# Side-chain swaps in a minibinder against restriction endonuclease subunit S

The target was restriction endonuclease subunit S from Bacteroidaceae.

Target sequence: MGKPNVRIAECLECTSSTLQESEVSEVGTYPVYGANGIVGYLDSYNTSDEAIIYIVKDGSGVGSVAYVKGRCSATGTLNILTAQKDYSLQFLYYLLKVFNYDPYKTGMAIPHIYFKDYGKTKIFCPSYNVQLLYARMLVAIDTKLLTEEKYLYRLNCQKQYLLRQMFI

Starting minibinder sequence: MSSEKFRLEIFKAFMKLAPLASGGDSPNEKIAKKLLDRFYEAYERVVNSDDEKGAIKDLKKVLKDILDFLEEVEEEEEEED

Predicted structure:
């Protein structure tokens, strides 16, 4: 049976931010991400100009994972993850998206997770080229299904509008 | 089932299946390789086919077969203890 072969901390580098939501603006060049998505903008950034994964590290949304491209900032509620050499960040995103963080949660009222803890868990990583193959496949499926959902939502909104116009 | 829940089920099933499919030649590892091949075929239909409804239906069938297989493997491992 194929087996977990590498710790998360061997695949990813984790950094943290001290940026607070009170420091962000409504306008700016680069998005700022918090626990619930974009919380504002700044003309500066605290990430690289490549893709990152961010994980909500505390609060009710702890363990929520997102993959973002481009220069951005993350608030102090997020861990910022980038890939080590020979690891695909995109592949690792899908692995982390289904990873169970519950064993690593501390604090009953305000849960928190620490990279030093969940980073010790072994995961299965195939060769780099296979990671890229898997990532392309998963992105394509993810993108196709998400696009279909958005299209059906728009059609439903249009239908509801037309039905209301017919009953006036 | 929400699109997010369905996508997560796909990713979870894949992440459980892939290690088994990359192993040796035991009966379960051979089945996992065949299921991964079927998953690849379903994926290609989802991204390339004009019949998106049919392709998604096929993907759901493969997903169900993978989940049933994984459950059976887990039960076998518990019995060996």
């Amino acid at each position: 049976m194929g087996k977990p072969n590498v710790r998360i901390a061997e695949c990813l580098e984790c950094t943290s931010s001290t940026l607070q939501e009170s420091e962000v603006s409504e306008v700016g060049t680069y998005p700022v991400y918090g626990a619930n998505g974009i919380v504002g903008y700044l003309d500066s950034y605290n990430t690289s100009d490549e893709a990152i994964i961010y994980i909500v590290k505390d609060g009710s949304g702890v363990g929520s994972v997102a993959y973002v491209k481009g220069r951005c900032s993350a608030t102090g509620t997020l861990n910022i993850l980038t890939a080590q050499k020979d690891y695909s960040l995109q592949f690792l995103y899908y692995l982390l998206k289904v990873f169970n963080y519950d064993p690593y949660k501390t604090g009953m009222a305000i849960p928190h997770i620490y990279f030093k803890d969940y980073g010790k868990t072994k995961i299965f990583c195939p060769s780099y080229n296979v990671q890229l193959l898997y990532a392309r496949m998963l992105v394509a499926i993810d993108t196709k299904l998400l696009t279909e959902e958005k299209y059906l939502y728009r059609l439903n909104c249009q239908k509801q509008y037309l039905l209301r116009q017919m009953f006036i | 089932m929400s699109s997010e829940k369905f996508r997560l089920e796909i990713f979870k099933a894949f992440m459980k299946l892939a290690p088994l499919a990359s192993g040796g030649d035991s009966p379960n590892e051979k089945i996992a390789k065949k299921l991964l091949d079927r998953f690849y075929e379903a994926y290609e239909r989802v991204v390339n086919s004009d019949d998106e409804k049919g392709a998604i239906k096929d993907l759901k069938k493969v997903l169900k077969d993978i989940l049933d297989f994984l459950e059976e493997v887990e039960e076998e491992e518990e019995e060996e203890d």

All structures and binding outcomes here were computed predictions, with no experimental measurement behind them.

## Binder helix 1 and the adjoining loop

The first step was Leu8Ser in binder helix 1, where the leucine had rested against target Lys97. Predicted affinity decreased sharply, so the starting design remained the parent, the best design so far and the basis for the next swap. Ser8 only grazed target Val98, while binder Phe11 picked up target Lys97 and binder Met15 lost Val98. Serine was probably too short and polar to cover the hydrocarbon stem of the lysine.

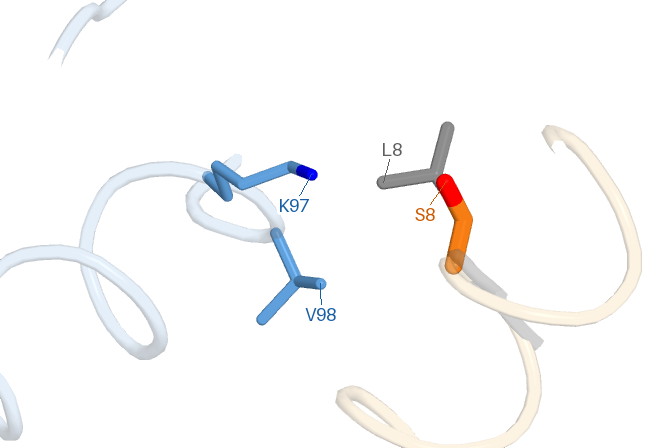
Leu8Ser beside target Lys97 and Val98, with the old side chain in gray, the new one in orange and target residues in blue. Each close-up shows one of several predicted models, with close polar atoms joined by dashes; the description keeps to bonds found in a majority of the models.

Leu8Phe replaced the same neighbor of target Lys97 with an aromatic residue. The modelled interaction became much weaker, and the binder could not be placed reliably. Together with the serine result, this suggested that the site needed a particular size and shape as well as nonpolar character.

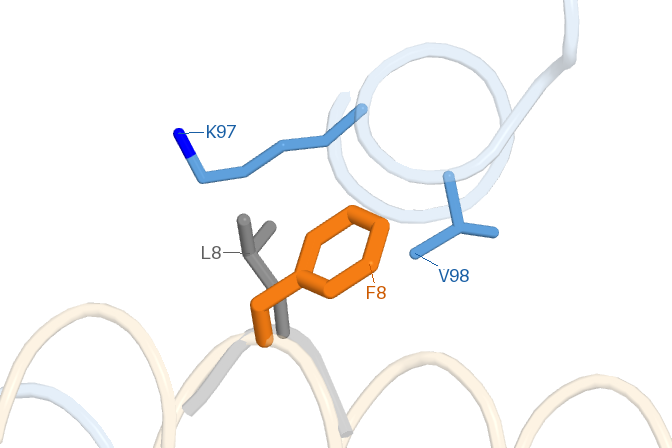
Leu8Phe with target Lys97 and Val98.

The next step combined Arg7Gln with Tyr40Asp in helix 2. Binder Arg7 had lain against target Asp142 and Leu145 and formed salt bridges with Asp142 and Glu149, while binder Tyr40 had touched target Leu133 and Met137. The pair was predicted to be very harmful and gave no dependable bound structure. Removing a positive charge from an acidic patch or adding a carboxylate beside nonpolar residues could each have been responsible.

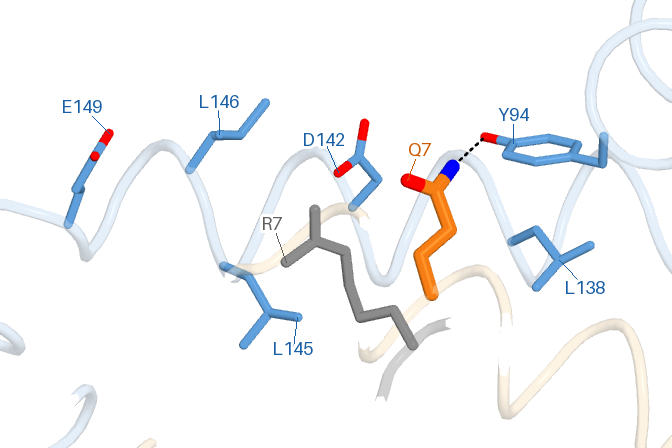
Arg7Gln near target Asp142, Leu145, Leu146 and Glu149.

Phe14Ile removed a helix 1 ring that had contacted target Tyr134, Met137 and Leu138. A large decrease in predicted affinity followed. The new contacts were uncertain, but the shorter, branched isoleucine may have been unable to span this hydrophobic surface.

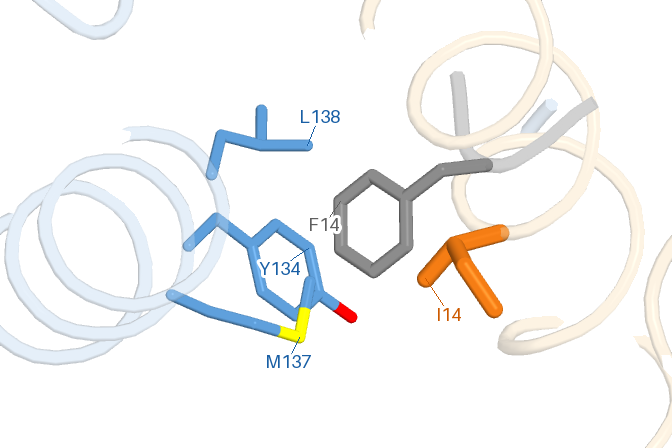
Phe14Ile with target Tyr134, Met137 and Leu138.

One helical turn earlier, Phe11Leu changed a residue that had met target Tyr94, Leu138 and Asp142. The modelled interaction weakened greatly, leaving the binding geometry unresolved. Keeping a hydrophobic side chain was apparently insufficient, although no contacts were available to show why.

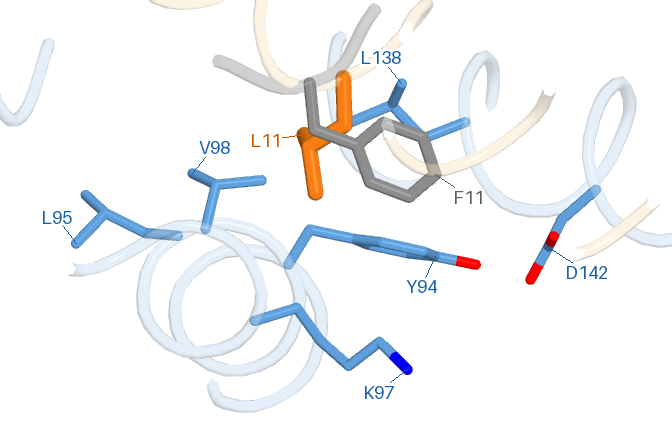
Phe11Leu among target Tyr94, Val98, Leu138 and Asp142.

In the loop after helix 1, Gly23Ser added a side chain where the binder had only brushed target Gly2. Predicted affinity fell steeply, and no trustworthy arrangement of the complex emerged. So marginal a contact did not explain the size of the loss.

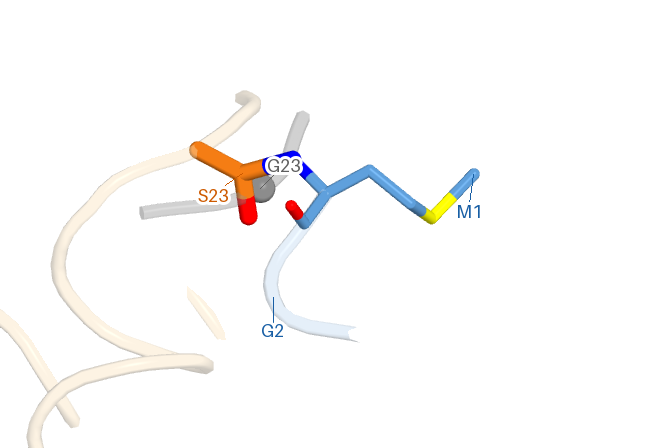
Gly23Ser near target Met1 and Gly2.

Phe11Gln was then paired with Glu77His. Binder Phe11 had contacted target Tyr94, Leu138 and Asp142, whereas Glu77 in binder helix 3 had no lasting partner. The combination was predicted to be severely harmful, with no reliable placement of the binder. A long polar amide may have suited the largely nonpolar site poorly, but its effect was not separated from that of the histidine.

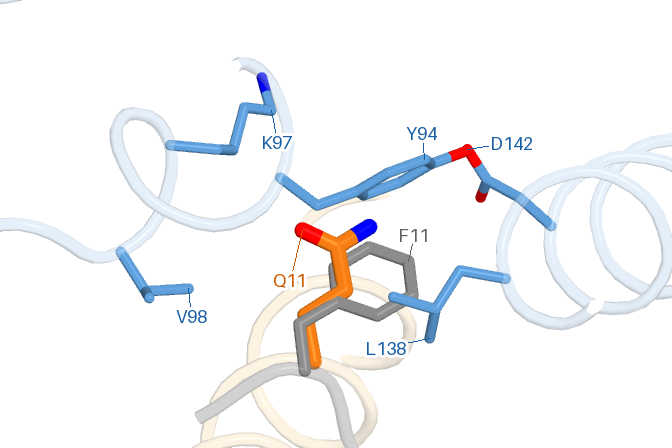
Phe11Gln with target Tyr94, Lys97, Val98, Leu138 and Asp142.

Still on the starting design, Phe11Thr put a small residue, branched at its beta carbon, in place of the ring against target Tyr94, Leu138 and Asp142. Predicted affinity increased, and this design became the parent. Thr11 kept target Tyr94, gained Val98 and gave up Leu138 and Asp142. Its compactness may have let helix 1 settle against the target in a way that the longer phenylalanine, leucine and glutamine did not.

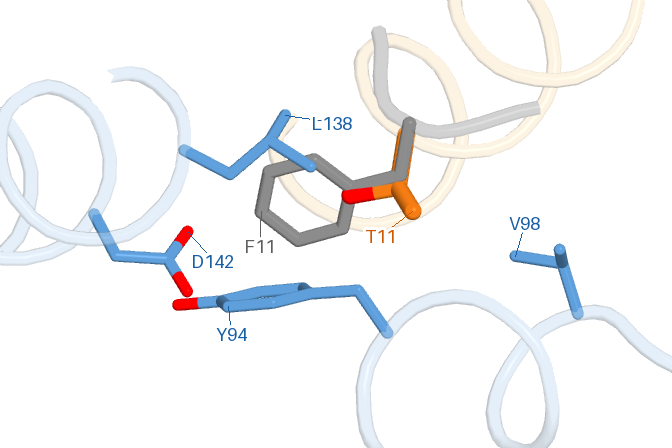
Phe11Thr with target Tyr94, Val98, Leu138 and Asp142.

## The target's aromatic patch

Leu8Val and Ala18Val were introduced together. In the new parent, binder Leu8 had covered target Lys97 and Val98, and binder Ala18 had touched target Tyr134. The modelled interaction got weaker, and neither swap was kept. Val18 reached target Phe124 as well as Tyr134, and binder Leu36 also met Tyr134, but Val8 merely skimmed its two partners. Lost reach at position 8 plausibly outweighed any gain at 18.

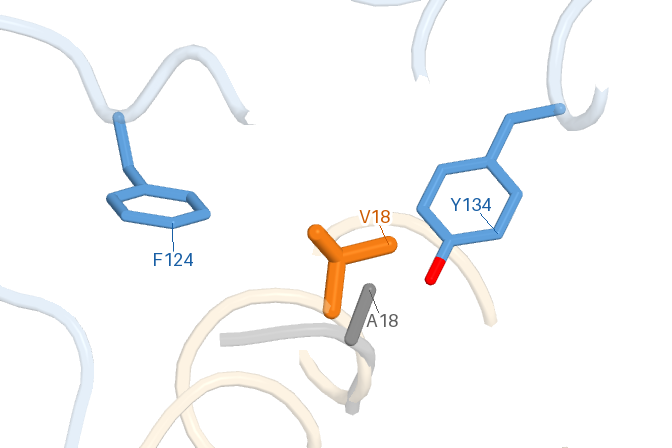
Ala18Val beside target Phe124 and Tyr134.

Met15Phe altered the binder residue nestled among target Phe91, Tyr94, Leu95 and Val98. It was predicted to be harmless but offered no advantage, so methionine stayed. The ring retained those partners and added target Leu138, suggesting a pocket that had room for phenylalanine but was already served well by the flexible methionine.

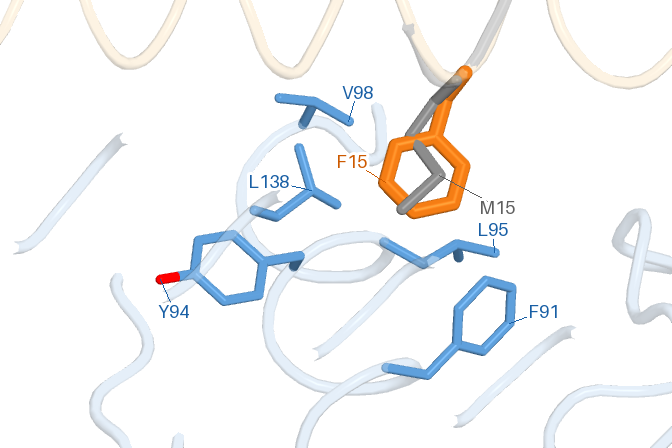
Met15Phe among target Phe91, Tyr94, Leu95, Val98 and Leu138.

At the end of helix 1, Ser22Ala removed the hydroxyl from a residue in faint contact with target Gly2, Phe124 and Tyr134. Predicted affinity was essentially unchanged, and the parent was retained. Ala22 sat against target Phe124, a reasonable match of methyl group and ring that was probably too small to matter here.

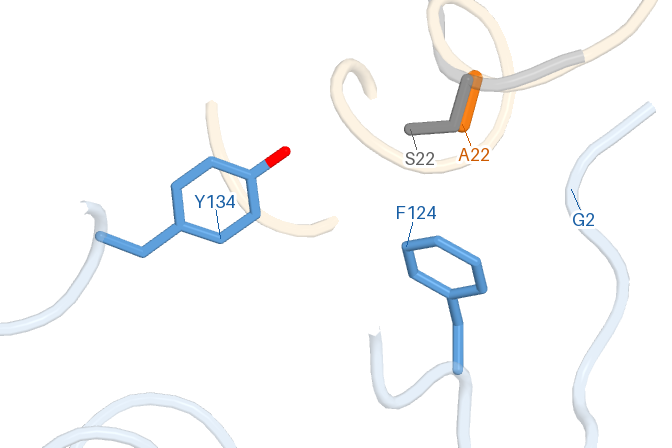
Ser22Ala near target Gly2, Phe124 and Tyr134.

The following step joined Met15Val to Tyr40Ile. Binder Met15 had occupied the pocket of target Phe91, Tyr94, Leu95 and Val98, and binder Tyr40 had leaned on target Met137. The result was a far weaker modelled interaction. Ile40 preserved the Met137 contact, but Val15 reached only Leu95 and Val98. Losing the pocket's aromatic walls was the likelier cause, though the swaps were not tested separately.

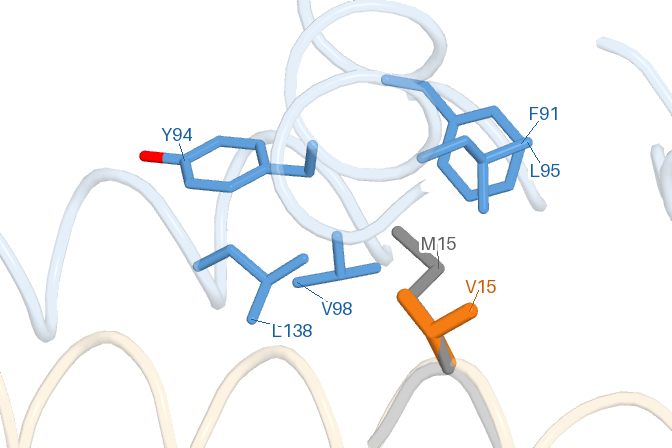
Met15Val with target Phe91, Tyr94, Leu95 and Val98.

## Binder helices 2 and 3

Gly23Phe was combined with Tyr43Trp. The loop glycine had lightly touched target Met1 and Gly2, and the helix 2 tyrosine had lain on target Met137 and Ile141. Predicted affinity held about level, and the pair was not adopted. Phe23 found no stable partner, while Trp43 kept the tyrosine's contacts and formed a hydrogen bond to the Met137 backbone.

Elsewhere, binder Val46 and Val47 gained target Ile141, but binder Met15, Phe39 and Val46 lost target Tyr94, Ile141 and Lys144, respectively. These shifts may have cancelled out. The tolerance of Phe23 also argued against a strict need for glycine in the loop, at least in this parent.

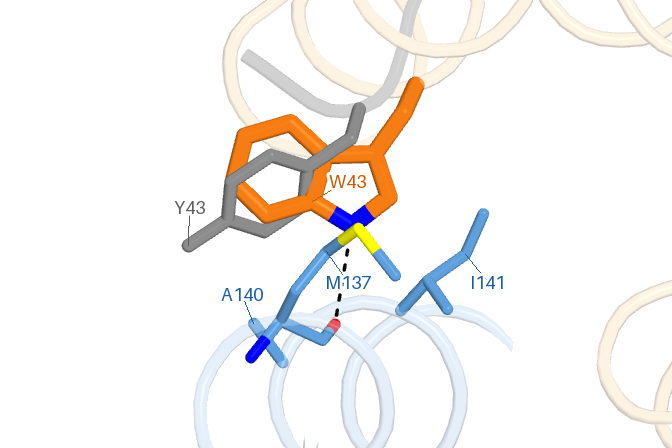
Tyr43Trp beside target Met137, Ala140 and Ile141.

Leu67Glu placed a charge at a helix 3 position that had no persistent contact with the target. The swap was predicted to be neutral and was not carried forward. Glu67 also stayed out of the interface, which probably explained the tolerance. Binder Val46 and Val47 again gained target Ile141, while binder Phe39 lost it and Val46 left target Lys144.

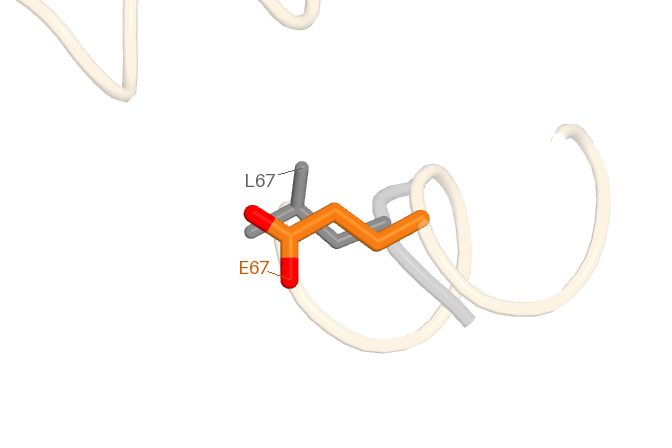
Leu67Glu, with no target residue close enough to be drawn.

## The helix 1 face and the edge near target Lys144

Thr11Ile exchanged the hydroxyl for an ethyl group on the binder residue touching target Tyr94 and Val98. Predicted affinity decreased, so threonine stayed. Ile11 had the same partners, and the contacts therefore did not explain the difference. Because both residues were beta-branched, threonine's smaller size or its hydroxyl may have been what mattered.

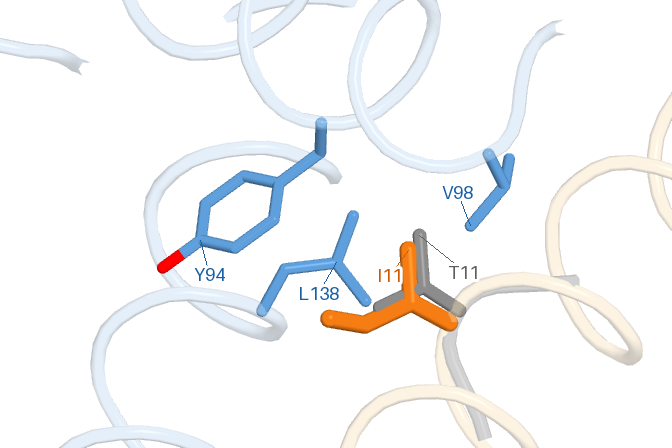
Thr11Ile with target Tyr94, Val98 and Leu138.

Phe6Leu and Ala18Ile changed opposite ends of helix 1, where the phenylalanine had touched target Leu145 and the alanine target Tyr134. The modelled interaction got stronger, and both swaps entered the parent. Leu6 maintained the Leu145 contact, while Ile18 extended across target Phe91, Phe124 and Tyr134. Better filling of this aromatic patch was a plausible reason, although neither swap was assessed alone.

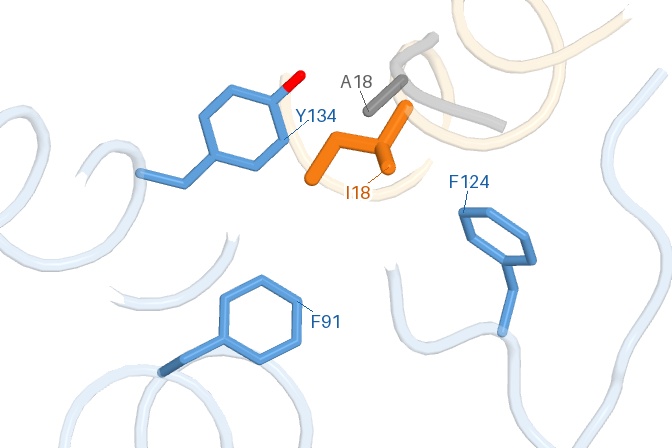
Ala18Ile among target Phe91, Phe124 and Tyr134.

Ser22Ala was next paired with Glu52Leu in helix 3. In this parent, binder Ser22 had rested on target Phe124, and binder Glu52 had formed a salt bridge with target Lys144. The pair was predicted to be helpful and was carried forward. Ala22 stayed on Phe124, while Leu52 lay against target Lys144 and Glu148.

Leucine could cover the hydrocarbon portions of those charged side chains without the repulsion from Glu148 that Glu52 may have felt in the starting design. The earlier neutrality of Ser22Ala pointed toward position 52, but that result came from a different parent and did not settle the credit.

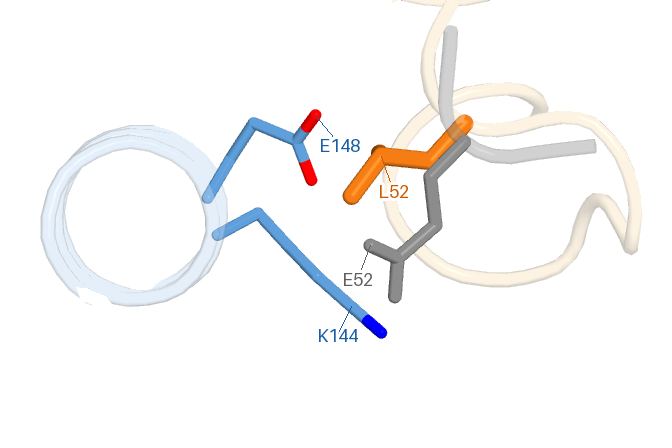
Glu52Leu beside target Lys144 and Glu148.

Met15Phe was repeated in the updated parent, where the methionine still contacted target Phe91, Tyr94, Leu95 and Val98. Predicted affinity hardly moved, and methionine was retained. Phe15 kept those contacts and again added target Leu138. Binder Arg7 gained a salt bridge with target Asp142, while binder Pro19 lost its packing against target Gly2, so the gains and the loss may have balanced.

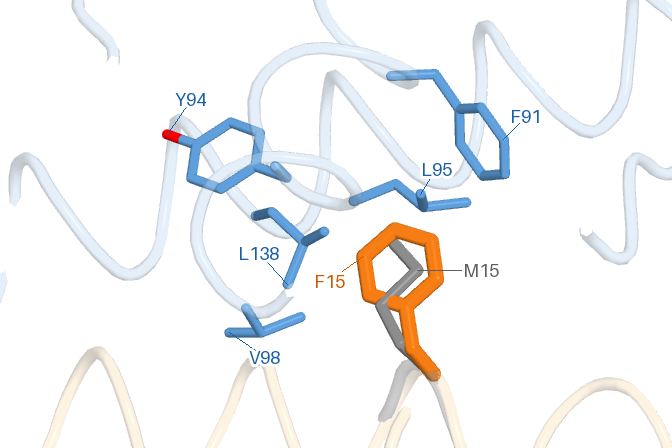
Met15Phe with target Phe91, Tyr94, Leu95, Val98 and Leu138.

## The whole interface

The best design carried Phe6Leu, Phe11Thr, Ala18Ile, Ser22Ala and Glu52Leu. Its modelled interaction was far stronger than that of the starting design, and its interface was predicted with confidence.

Final minibinder sequence: MSSEKLRLEITKAFMKLIPLAAGGDSPNEKIAKKLLDRFYEAYERVVNSDDLKGAIKDLKKVLKDILDFLEEVEEEEEEED

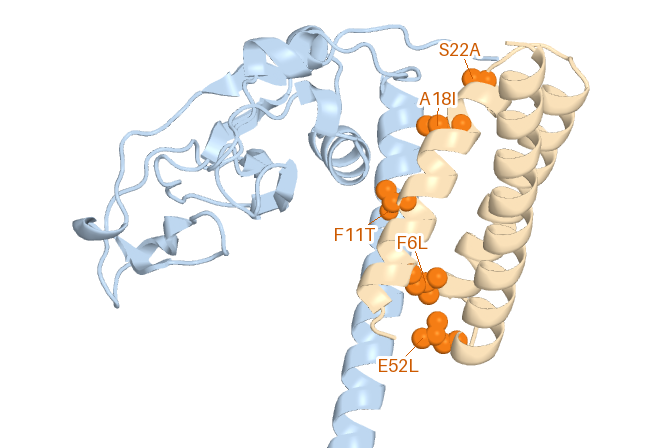
The final complex, with the target in pale blue, the binder in pale orange and side chains that differ from the start as orange spheres.

The predictions favored an interface carried mainly by binder helix 1, with side chains matched closely in size to their sites. These were leucine at 8 against target Lys97, compact threonine at 11 against target Tyr94 and Val98, and phenylalanine at 14 against target Tyr134 and Leu138. Position 15 called for a large nonpolar residue, either methionine or phenylalanine, able to reach target Phe91 and Tyr94. Isoleucine at 18, in the aromatic patch, was favored together with leucine at 6.

Around this core, the favored design kept binder Arg7 beside target Asp142, and aromatic residues at binder positions 39, 40 and 43 over the surface around target Met137, with tryptophan tolerated at 43. Leucine at 52, accompanied by alanine at 22, was preferred to a salt bridge with target Lys144.

The predictions argued against shortening Leu8 or making it aromatic, against leucine or isoleucine at 11, and against isoleucine at 14 or serine at 23. On the less direct evidence of paired swaps, they also disfavored glutamine at 7 or 11, valine at 15 and aspartate at 40.